Engineer: The target is UPF0235 protein FP816_01160 from Desulfobacterales: MNAEHPPTLPFLEIQPEGLIITIYVQPRSSRNQITGILGQALKVKLTAPPVEGAANKMCIEFLSKALQVPKTSIDMLSGQTGRNKRLLIRTDDHDTQSRLFQLLGKYAEATKSP

The starting binder is a nanobody, numbered sequentially along its chain: EVQLVESGGGLVQAGDSLRLSCTASGRTVSDNAIAWFRQAPGKEREFVSVIRLTIDYTDYADSVRGRFSISADSAKNTVYLQMNSLKPEDTAVYYCAVLKSFTTGPGQLLGKAEHWGQGTQVTVSS

Predicted structure:
């Protein structure tokens, strides 16, 4: 059966060494949360204040838990001083890449029931 | 260096099926997105289909959606394009190529293509 068009994840870049995600961080939120797509980025709310070190550390810790990957596999490629950040999730494991693609797709649709 | 070799082309009648193969060197099919393109006489090369195995992603040009199917055998480092219900307008040289950096969704996949094969001719007579 012919499937409809596959989902578009504008924040996601796929390379042999892993997945690169572009996120937009909203600090000083009531809880840590991924809340869907904002433009070309995945929106991530963090409770941390807008101080570079605190927000960056919390971002990595939160994403490690949310995506179920080790903190040490997440590299911040750019955006250390801004709200738009590029992160590499290092993995050459195909099962992990497939799981991450599916999970990120679900987060991209997070504002939609059920 | 990445090397791609297409095969399986030929002369068939409208309504027939063909299966094209793209055999790659090394771990190319496991590590990258692989795409099929085609170029008809007097026309520009156009996107046909793409596969990225590690995320179970496939997509097709609208002109072939529902008739063509892309698949891969990572053990043989080979990508297949199953072409059903062939039409004279499918006549073209078919090429496979590697997309090393790949993004999902609409875009200019032709511009991201690297390491082209030499092509295989498909001719569909009425």
């Amino acid at each position: 059966m012919n499937a409809e068009h596959p989902p578009t994840l504008p924040f996601l870049e796929i390379q042999p060494e892993g997945l690169i995600i572009t996120i937009y961080v909203q600090p000083r939120s009531s809880r840590n949360q991924i809340t869907g797509i904002l433009g070309q980025a995945l929106k991530v709310k963090l409770t941390a204040p807008p101080v570079e070190g605190a927000a960056n550390k919390m971002c990595i810790e939160f994403l490690s838990k949310a995506l179920q990957v080790p903190k040490t596999s997440i590299d911040m490629l750019s955006g250390q001083t801004g709200r738009n950040k590029r992160l590499l999730i290092r993995t050459d494991d195909h099962d992990t890449q497939s799981r991450l693609f599916q999970l990120l797709g679900k987060y991209a649709e997070a504002t939609k029931s059920p | 260096e990445v090397q791609l070799v297409e095969s399986g082309g030929g002369l068939v009648q409208a309504g027939d099926s063909l299966r094209l193969s793209c055999t790659a060197s090394g771990r190319t099919v496991s590590d990258n997105a692989i795409a099929w393109f085609r170029q008809a006489p007097g026309k520009e090369r156009e996107f046909v289909s793409v596969i990225r195995l590690t995320i179970d992603y496939t997509d097709y040009a609208d002109s072939v959606r529902g008739r063509f199917s892309i698949s891969a055998d990572s053990a043989k480092n080979t990508v297949y394009l199953q072409m059903n219900s062939l039409k004279p307008e499918d006549t073209a040289v078919y090429y496979c190529a590697v997309l090393k950096s790949f993004t999902t969704g609409p875009g200019q996949l032709l511009g991201k293509a690297e390491h082209w094969g030499q092509g295989t001719q498909v001719t569909v007579s009425s």

Where do they meet?

Analyst: The site spans the target's N-terminal loop, a strand from L12 to Q15, and a helix carrying H94, Q97, S98 and F101. The binder's CDR2 touches the helix, the loop and target I14, while CDR3 runs along the strand. Every structure and outcome here is a prediction, with no measured affinity behind it.

Engineer: Each round mutates the best design so far, the template. What does Y57G+D59G do?

Analyst: It underperforms in silico, so the template stays. Both CDR2 side chains rest against target P6, and the variant has no reliable pose. Glycines probably leave that proline uncovered and loosen the binder's backbone.

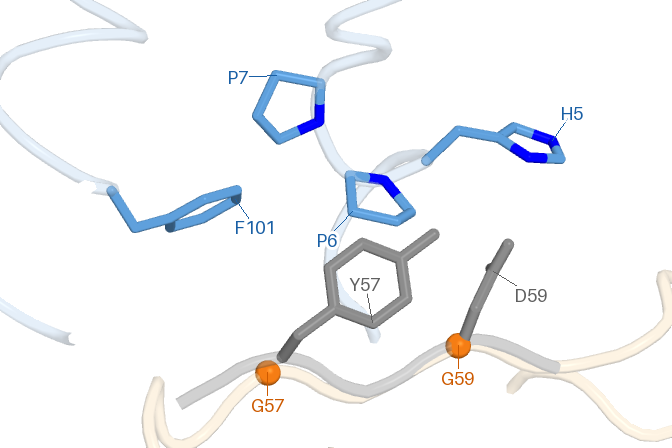
Y57G+D59G, laid onto the template's pose near target H5, P6, P7 and F101, with old side chains gray, new ones orange and target residues blue. The close-ups each come from a single predicted structure, whose polar contacts are dashed; only those that persist from model to model count as bonds in the text.

Engineer: How about T103P+T104E in CDR3?

Analyst: That pair is predicted to destabilize the complex severely. In the template, binder T103 touches target E13, and T104 hydrogen-bonds to the target's L9 backbone and contacts its F101. The variant's placement is uncertain. Proline may distort the loop, or glutamate may sit poorly beside an aromatic ring.

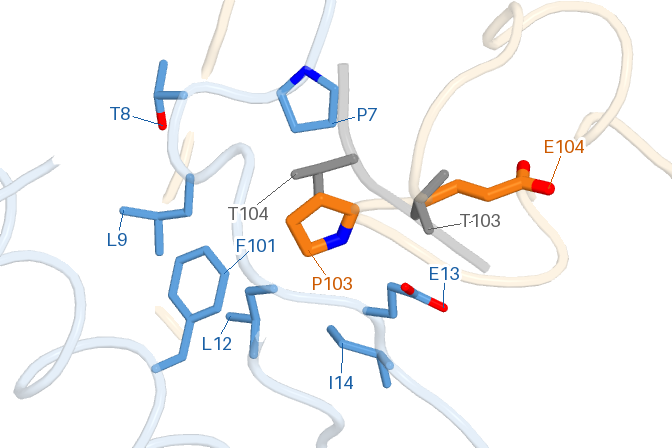
T103P+T104E near target L9, E13 and F101.

Engineer: And I55K+S101M?

Analyst: It underperforms badly in silico, with no dependable pose. Binder I55 nestles among target I14, Q97 and F101, a largely greasy spot where a charge is probably costly. Methionine also lacks the hydroxyl with which binder S101 can bond to target E13, so either mutation could be responsible.

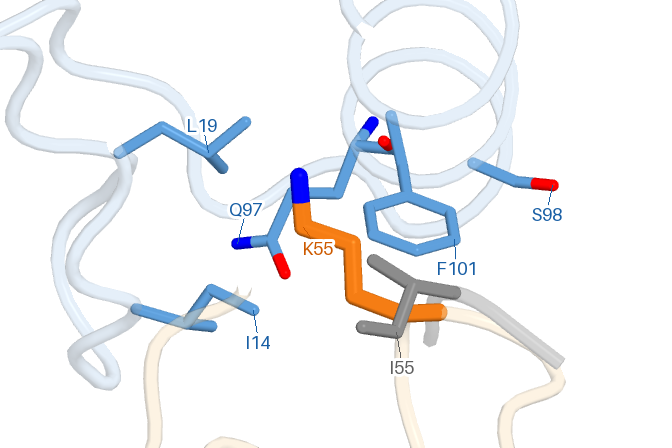
I55K, laid onto the template's pose near target I14, Q97 and F101.

Engineer: What happens with D56E+Y57K?

Analyst: The prediction is a much less stable complex, without a trustworthy pose. Binder D56 only grazes target S98, whereas Y57 lies against target P6. Trading that ring for a flexible, charged lysine is a plausible cause, though the pair cannot be separated.

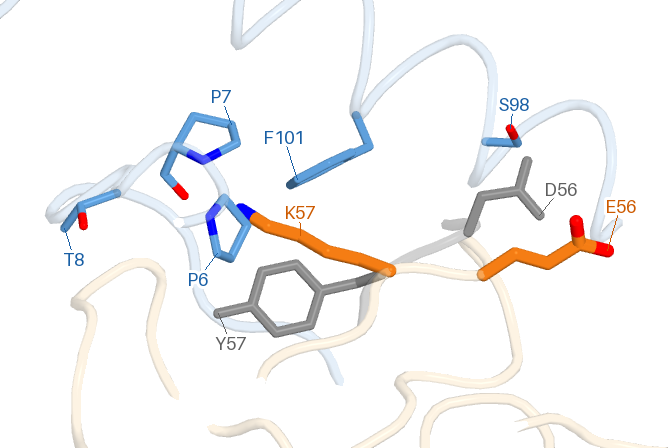
D56E+Y57K, laid onto the template's pose near target P6, S98 and F101.

Engineer: Where does T58S+F102P land?

Analyst: Far below the template in silico, and its binding mode is unresolved. Binder T58 hardly reaches target P6, but F102 both packs against target I14 and shares a backbone hydrogen bond with it. Proline has no amide hydrogen and restricts the backbone, so it may disrupt that pairing.

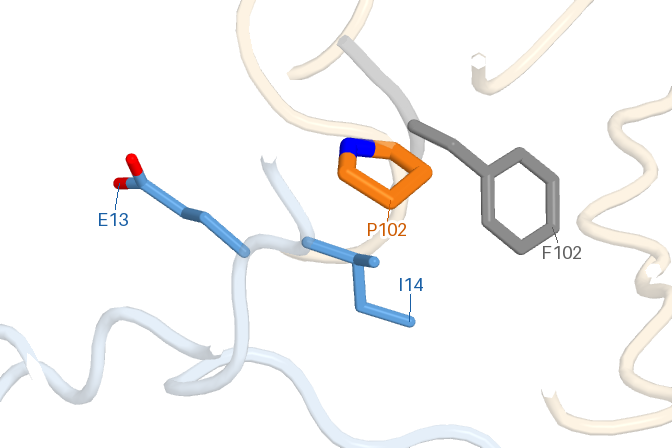
F102P beside target E13 and I14.

Engineer: What about Y57L alone?

Analyst: Predicted stability is essentially unchanged, so the mutation is not kept. Leucine preserves the contact with target P6 and also reaches target F101. Elsewhere, binder D31 gains a hydrogen bond to target H94, and binder S101 meets target Q15. An aliphatic side chain apparently serves as well as the ring.

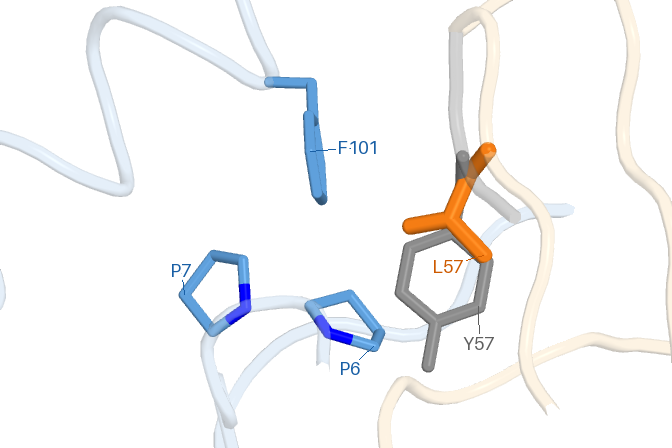
Y57L among target P6, P7 and F101.

Engineer: And D59E+T103N?

Analyst: It roughly ties the template in silico and is not carried forward. Binder E59 still touches target P6, while N103 exchanges the contact with target E13 for a hydrogen bond to the target's L12 backbone. Binder D31 and S101 add contacts too, without a net benefit.

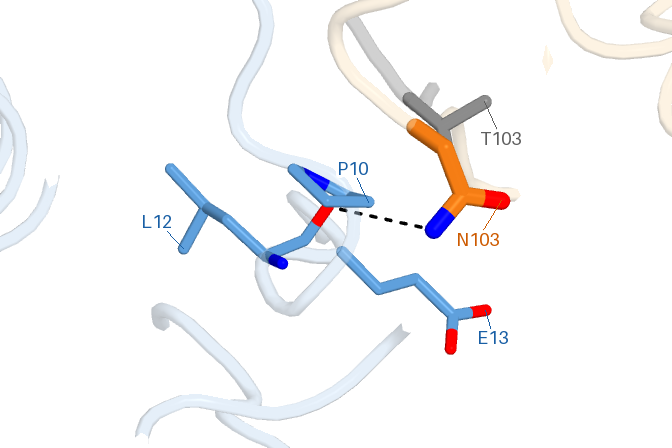
T103N near target P10, L12 and E13.

Engineer: Does T103S make a difference?

Analyst: Hardly any in silico, and the template stands. Without threonine's methyl group, the serine only brushes target L12 and E13, while binder S101 picks up target Q15. Position 103 seems to accept several small or polar residues.

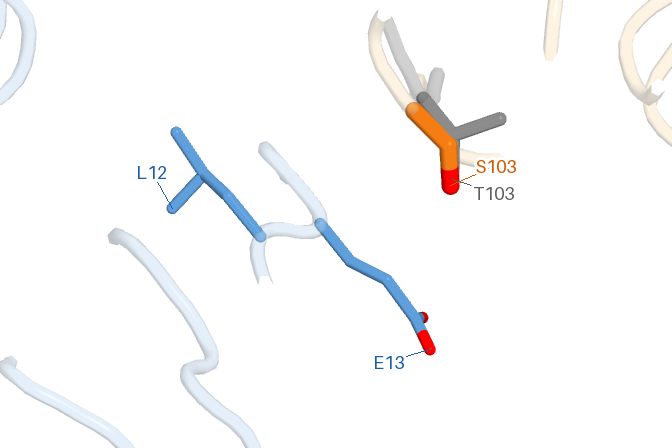
T103S beside target L12 and E13.

Engineer: What does F102L do?

Analyst: It is predicted to stabilize the complex substantially and becomes the template. Leucine keeps both the backbone hydrogen bond and the packing with target I14. Binder Y60 now meets target N2, and binder S101 meets target Q15. The contacts say little about the size of the gain, but a smaller, branched side chain may fit against I14 better than a flat ring.

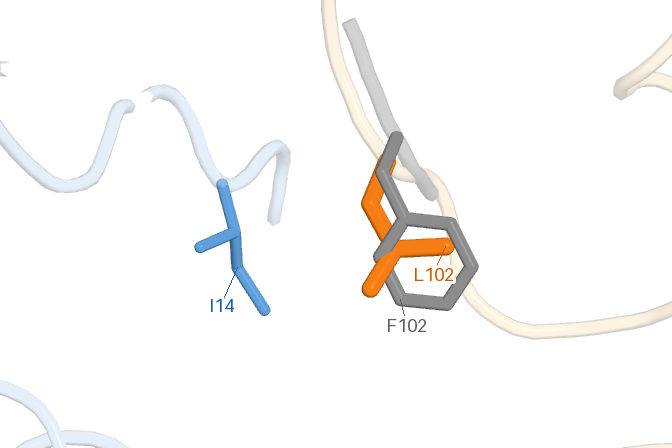
F102L against target I14.

Engineer: How does I55F+L102Y fare?

Analyst: It underperforms by a wide margin in silico, and no convincing pose emerges. In the template, both binder residues press on target I14, with I55 also against the helix. Two aromatic rings may crowd that shared space.

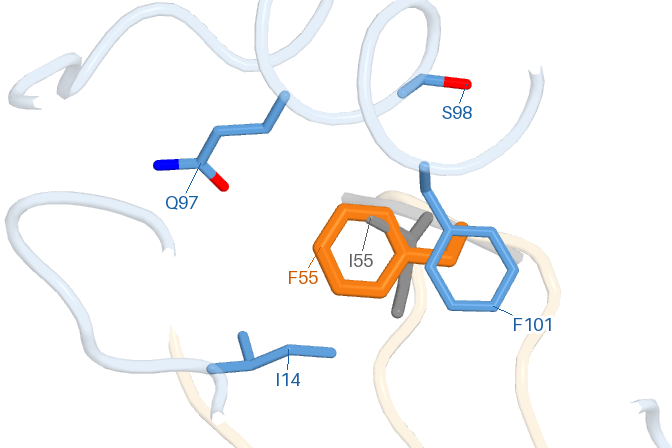
I55F among target I14, Q97, S98 and F101.

Engineer: And R52L+T103V?

Analyst: This pair outperforms in silico and forms the new template. Binder R52 gives up hydrogen bonds to the target's Q15 backbone and Q97, and its replacement packs on target I14. Binder V103 touches target E13 as threonine did, while Y60 loses target N2. More nonpolar cover around I14 may outweigh the lost bonds, but neither mutation is tested alone.

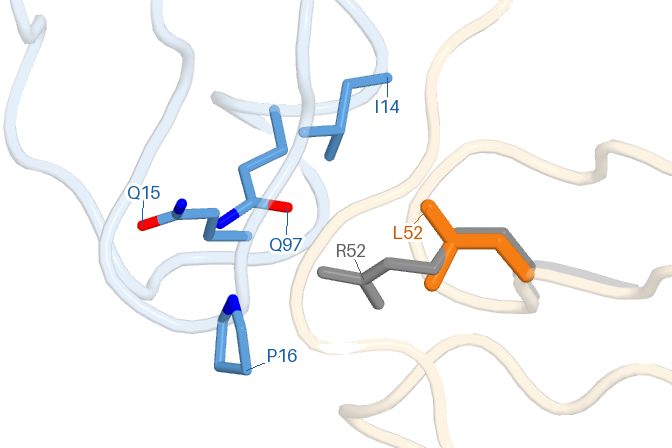
R52L near target I14, Q15, P16 and Q97.

Engineer: What comes of S30R+G105L?

Analyst: Together they are predicted to stabilize the complex, and both join the template. In CDR1, S30 scarcely reaches target H94, whereas arginine lies against it. In CDR3, G105 skims target T8, whereas leucine covers target T8 and P10. Binder I55 also gains target S98. Longer side chains plausibly extend the interface at both edges, though their shares are unknown.

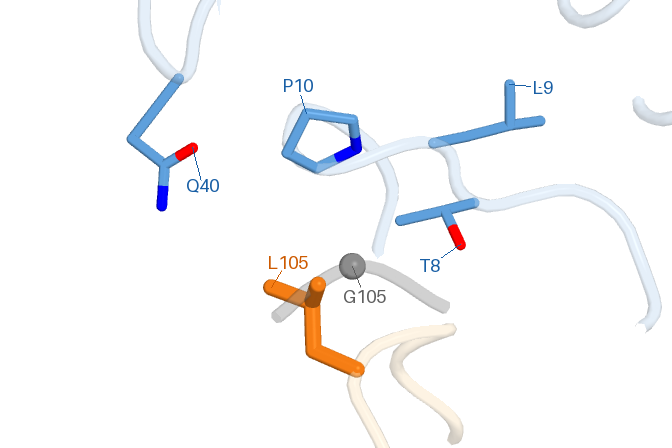
G105L near target T8, L9, P10 and Q40.

Engineer: How about L52V+K100L?

Analyst: The variant underperforms heavily in silico and cannot be placed with confidence. The shorter valine may fall short of target I14, which binder L52 contacts. Binder K100 has only a glancing contact with target Q15 and P16, so any cost of replacing it is hard to read from the interface.

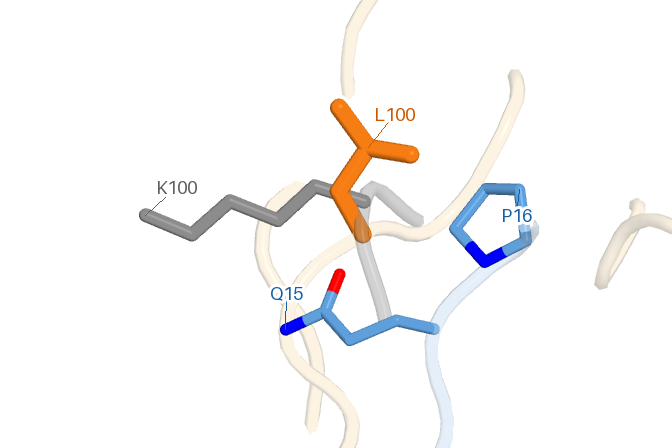
K100L near target Q15 and P16.

Engineer: And L102R+T104V?

Analyst: They are predicted to destabilize the complex sharply, leaving the pose in doubt. Arginine would bring a charge to where binder L102 meets the hydrophobic target I14. Valine resembles T104 in shape but has no hydroxyl to offer the target's L9 backbone. Either could hurt.

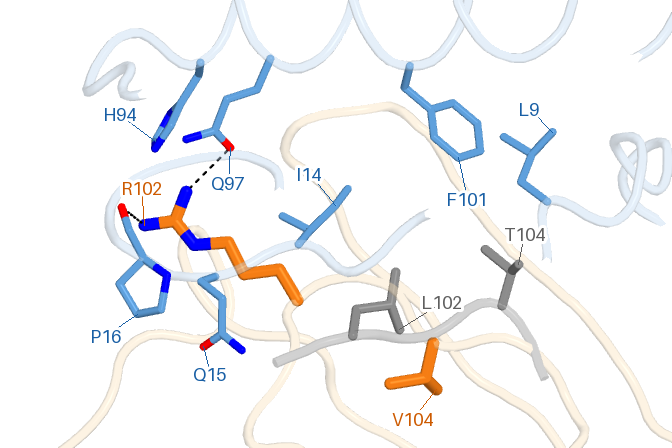
L102R+T104V near target L9, I14, Q97 and F101.

Engineer: What does the reversion L102F give?

Analyst: A large drop in predicted stability. Phenylalanine retains the backbone bond and packing with target I14, and binder V103 and P106 gain target P10 and T8. However, binder K112 loses its salt bridge to target E13, D62 its hydrogen bond to target H5, and R65 its contact with target A3. The ring may shift how the whole binder sits. As a single mutation, this confirms the predicted preference for leucine.

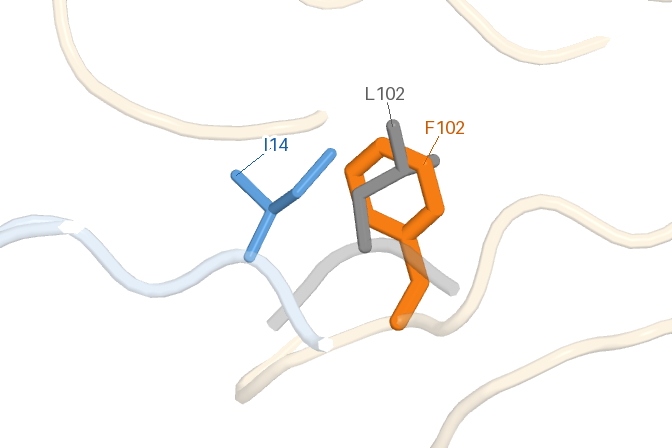
L102F against target I14.

Engineer: And R30S+L102F?

Analyst: It also underperforms markedly in silico. Binder S30 all but leaves target H94, while F102 keeps its hold on target I14. Despite new CDR3 contacts with the target's T8, L9 and P10, the binder's D62 and K112 bonds disappear, and its I55 leaves I14. Since L102F alone is so costly, this reveals little about R30.

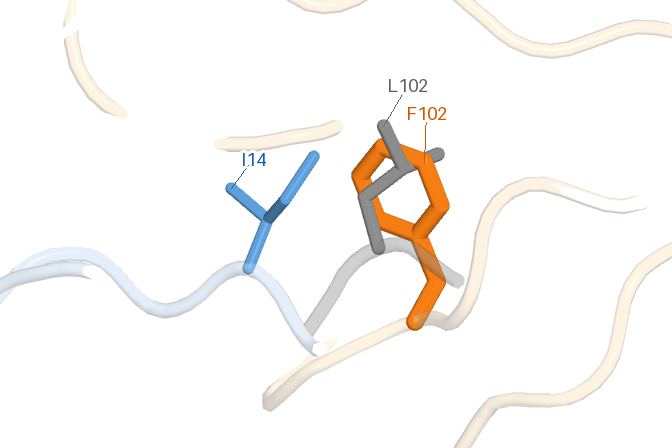
L102F, from the R30S+L102F variant, beside target I14.

Engineer: What about N32W+L102S?

Analyst: The complex is predicted to be greatly destabilized. Tryptophan packs on target P16, which binder N32 only grazes. Binder S102 keeps the backbone bond to target I14 but no longer packs against it, and D62 loses its bond to target H5. The backbone bond alone seems insufficient, although the tryptophan could share the blame.

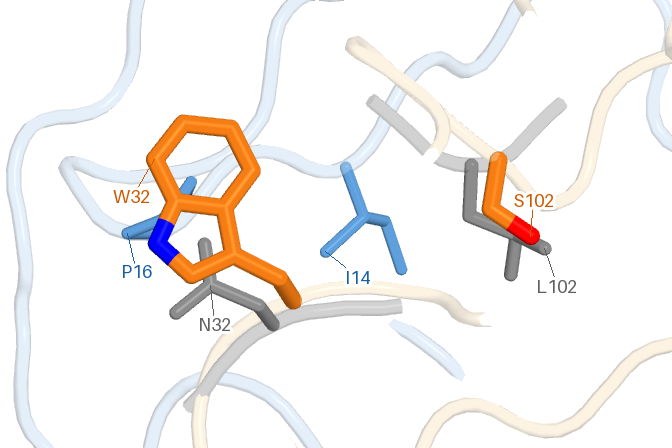
N32W+L102S near target I14 and P16.

Engineer: How does I55S+V103Y do?

Analyst: It underperforms severely in silico, with no credible pose. Serine is probably too small and polar to replace binder I55 among target I14, Q97, S98 and F101. Tyrosine may also be too bulky where binder V103 meets target E13.

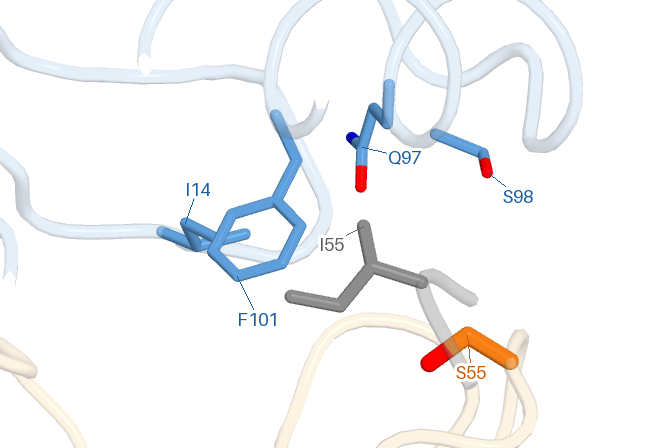
I55S, laid onto the template's pose near target I14, Q97, S98 and F101.

Engineer: Which design is best overall?

Analyst: The one carrying S30R+R52L+F102L+T103V+G105L, which far outperforms the start in silico and has a confidently predicted interface.

Its sequence is: EVQLVESGGGLVQAGDSLRLSCTASGRTVRDNAIAWFRQAPGKEREFVSVILLTIDYTDYADSVRGRFSISADSAKNTVYLQMNSLKPEDTAVYYCAVLKSLVTLPGQLLGKAEHWGQGTQVTVSS

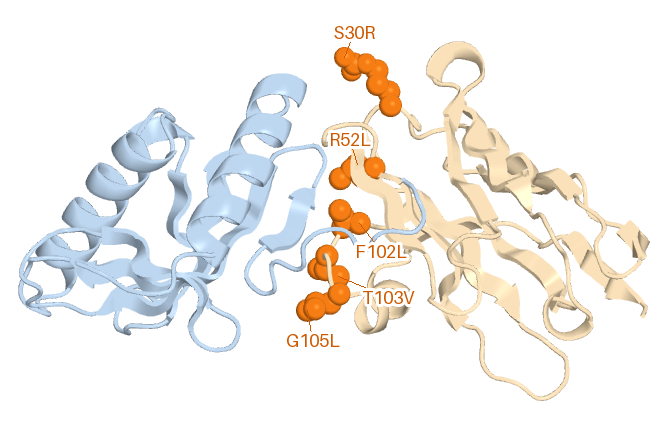
The whole final complex, with the target pale blue, the binder pale orange and the mutated side chains as orange spheres.

Engineer: So what does this target want from a binder?

Analyst: The predictions favor aliphatic side chains around target I14, supplied by binder L52, I55 and L102. The evidence is clearest at 102, where leucine beats phenylalanine while keeping the backbone pairing. Binder 57 can cover target P6 with tyrosine or leucine, and 103 accepts threonine, serine, asparagine or valine. At the edges, R30 against target H94 and L105 against target T8 and P10 are favored as a pair.

Polar contacts surround that core in the model: binder S101 and K112 with target E13, T104 with the target's L9 backbone, T54 with target Q97, and D62 with target H5.

The predictions argue against charged, aromatic or very small side chains at binder 55 and 102, proline at 102 or 103, and stripping 57 and 59 to glycine. Apart from phenylalanine at 102, those warnings rest on paired mutations, so each is tentative.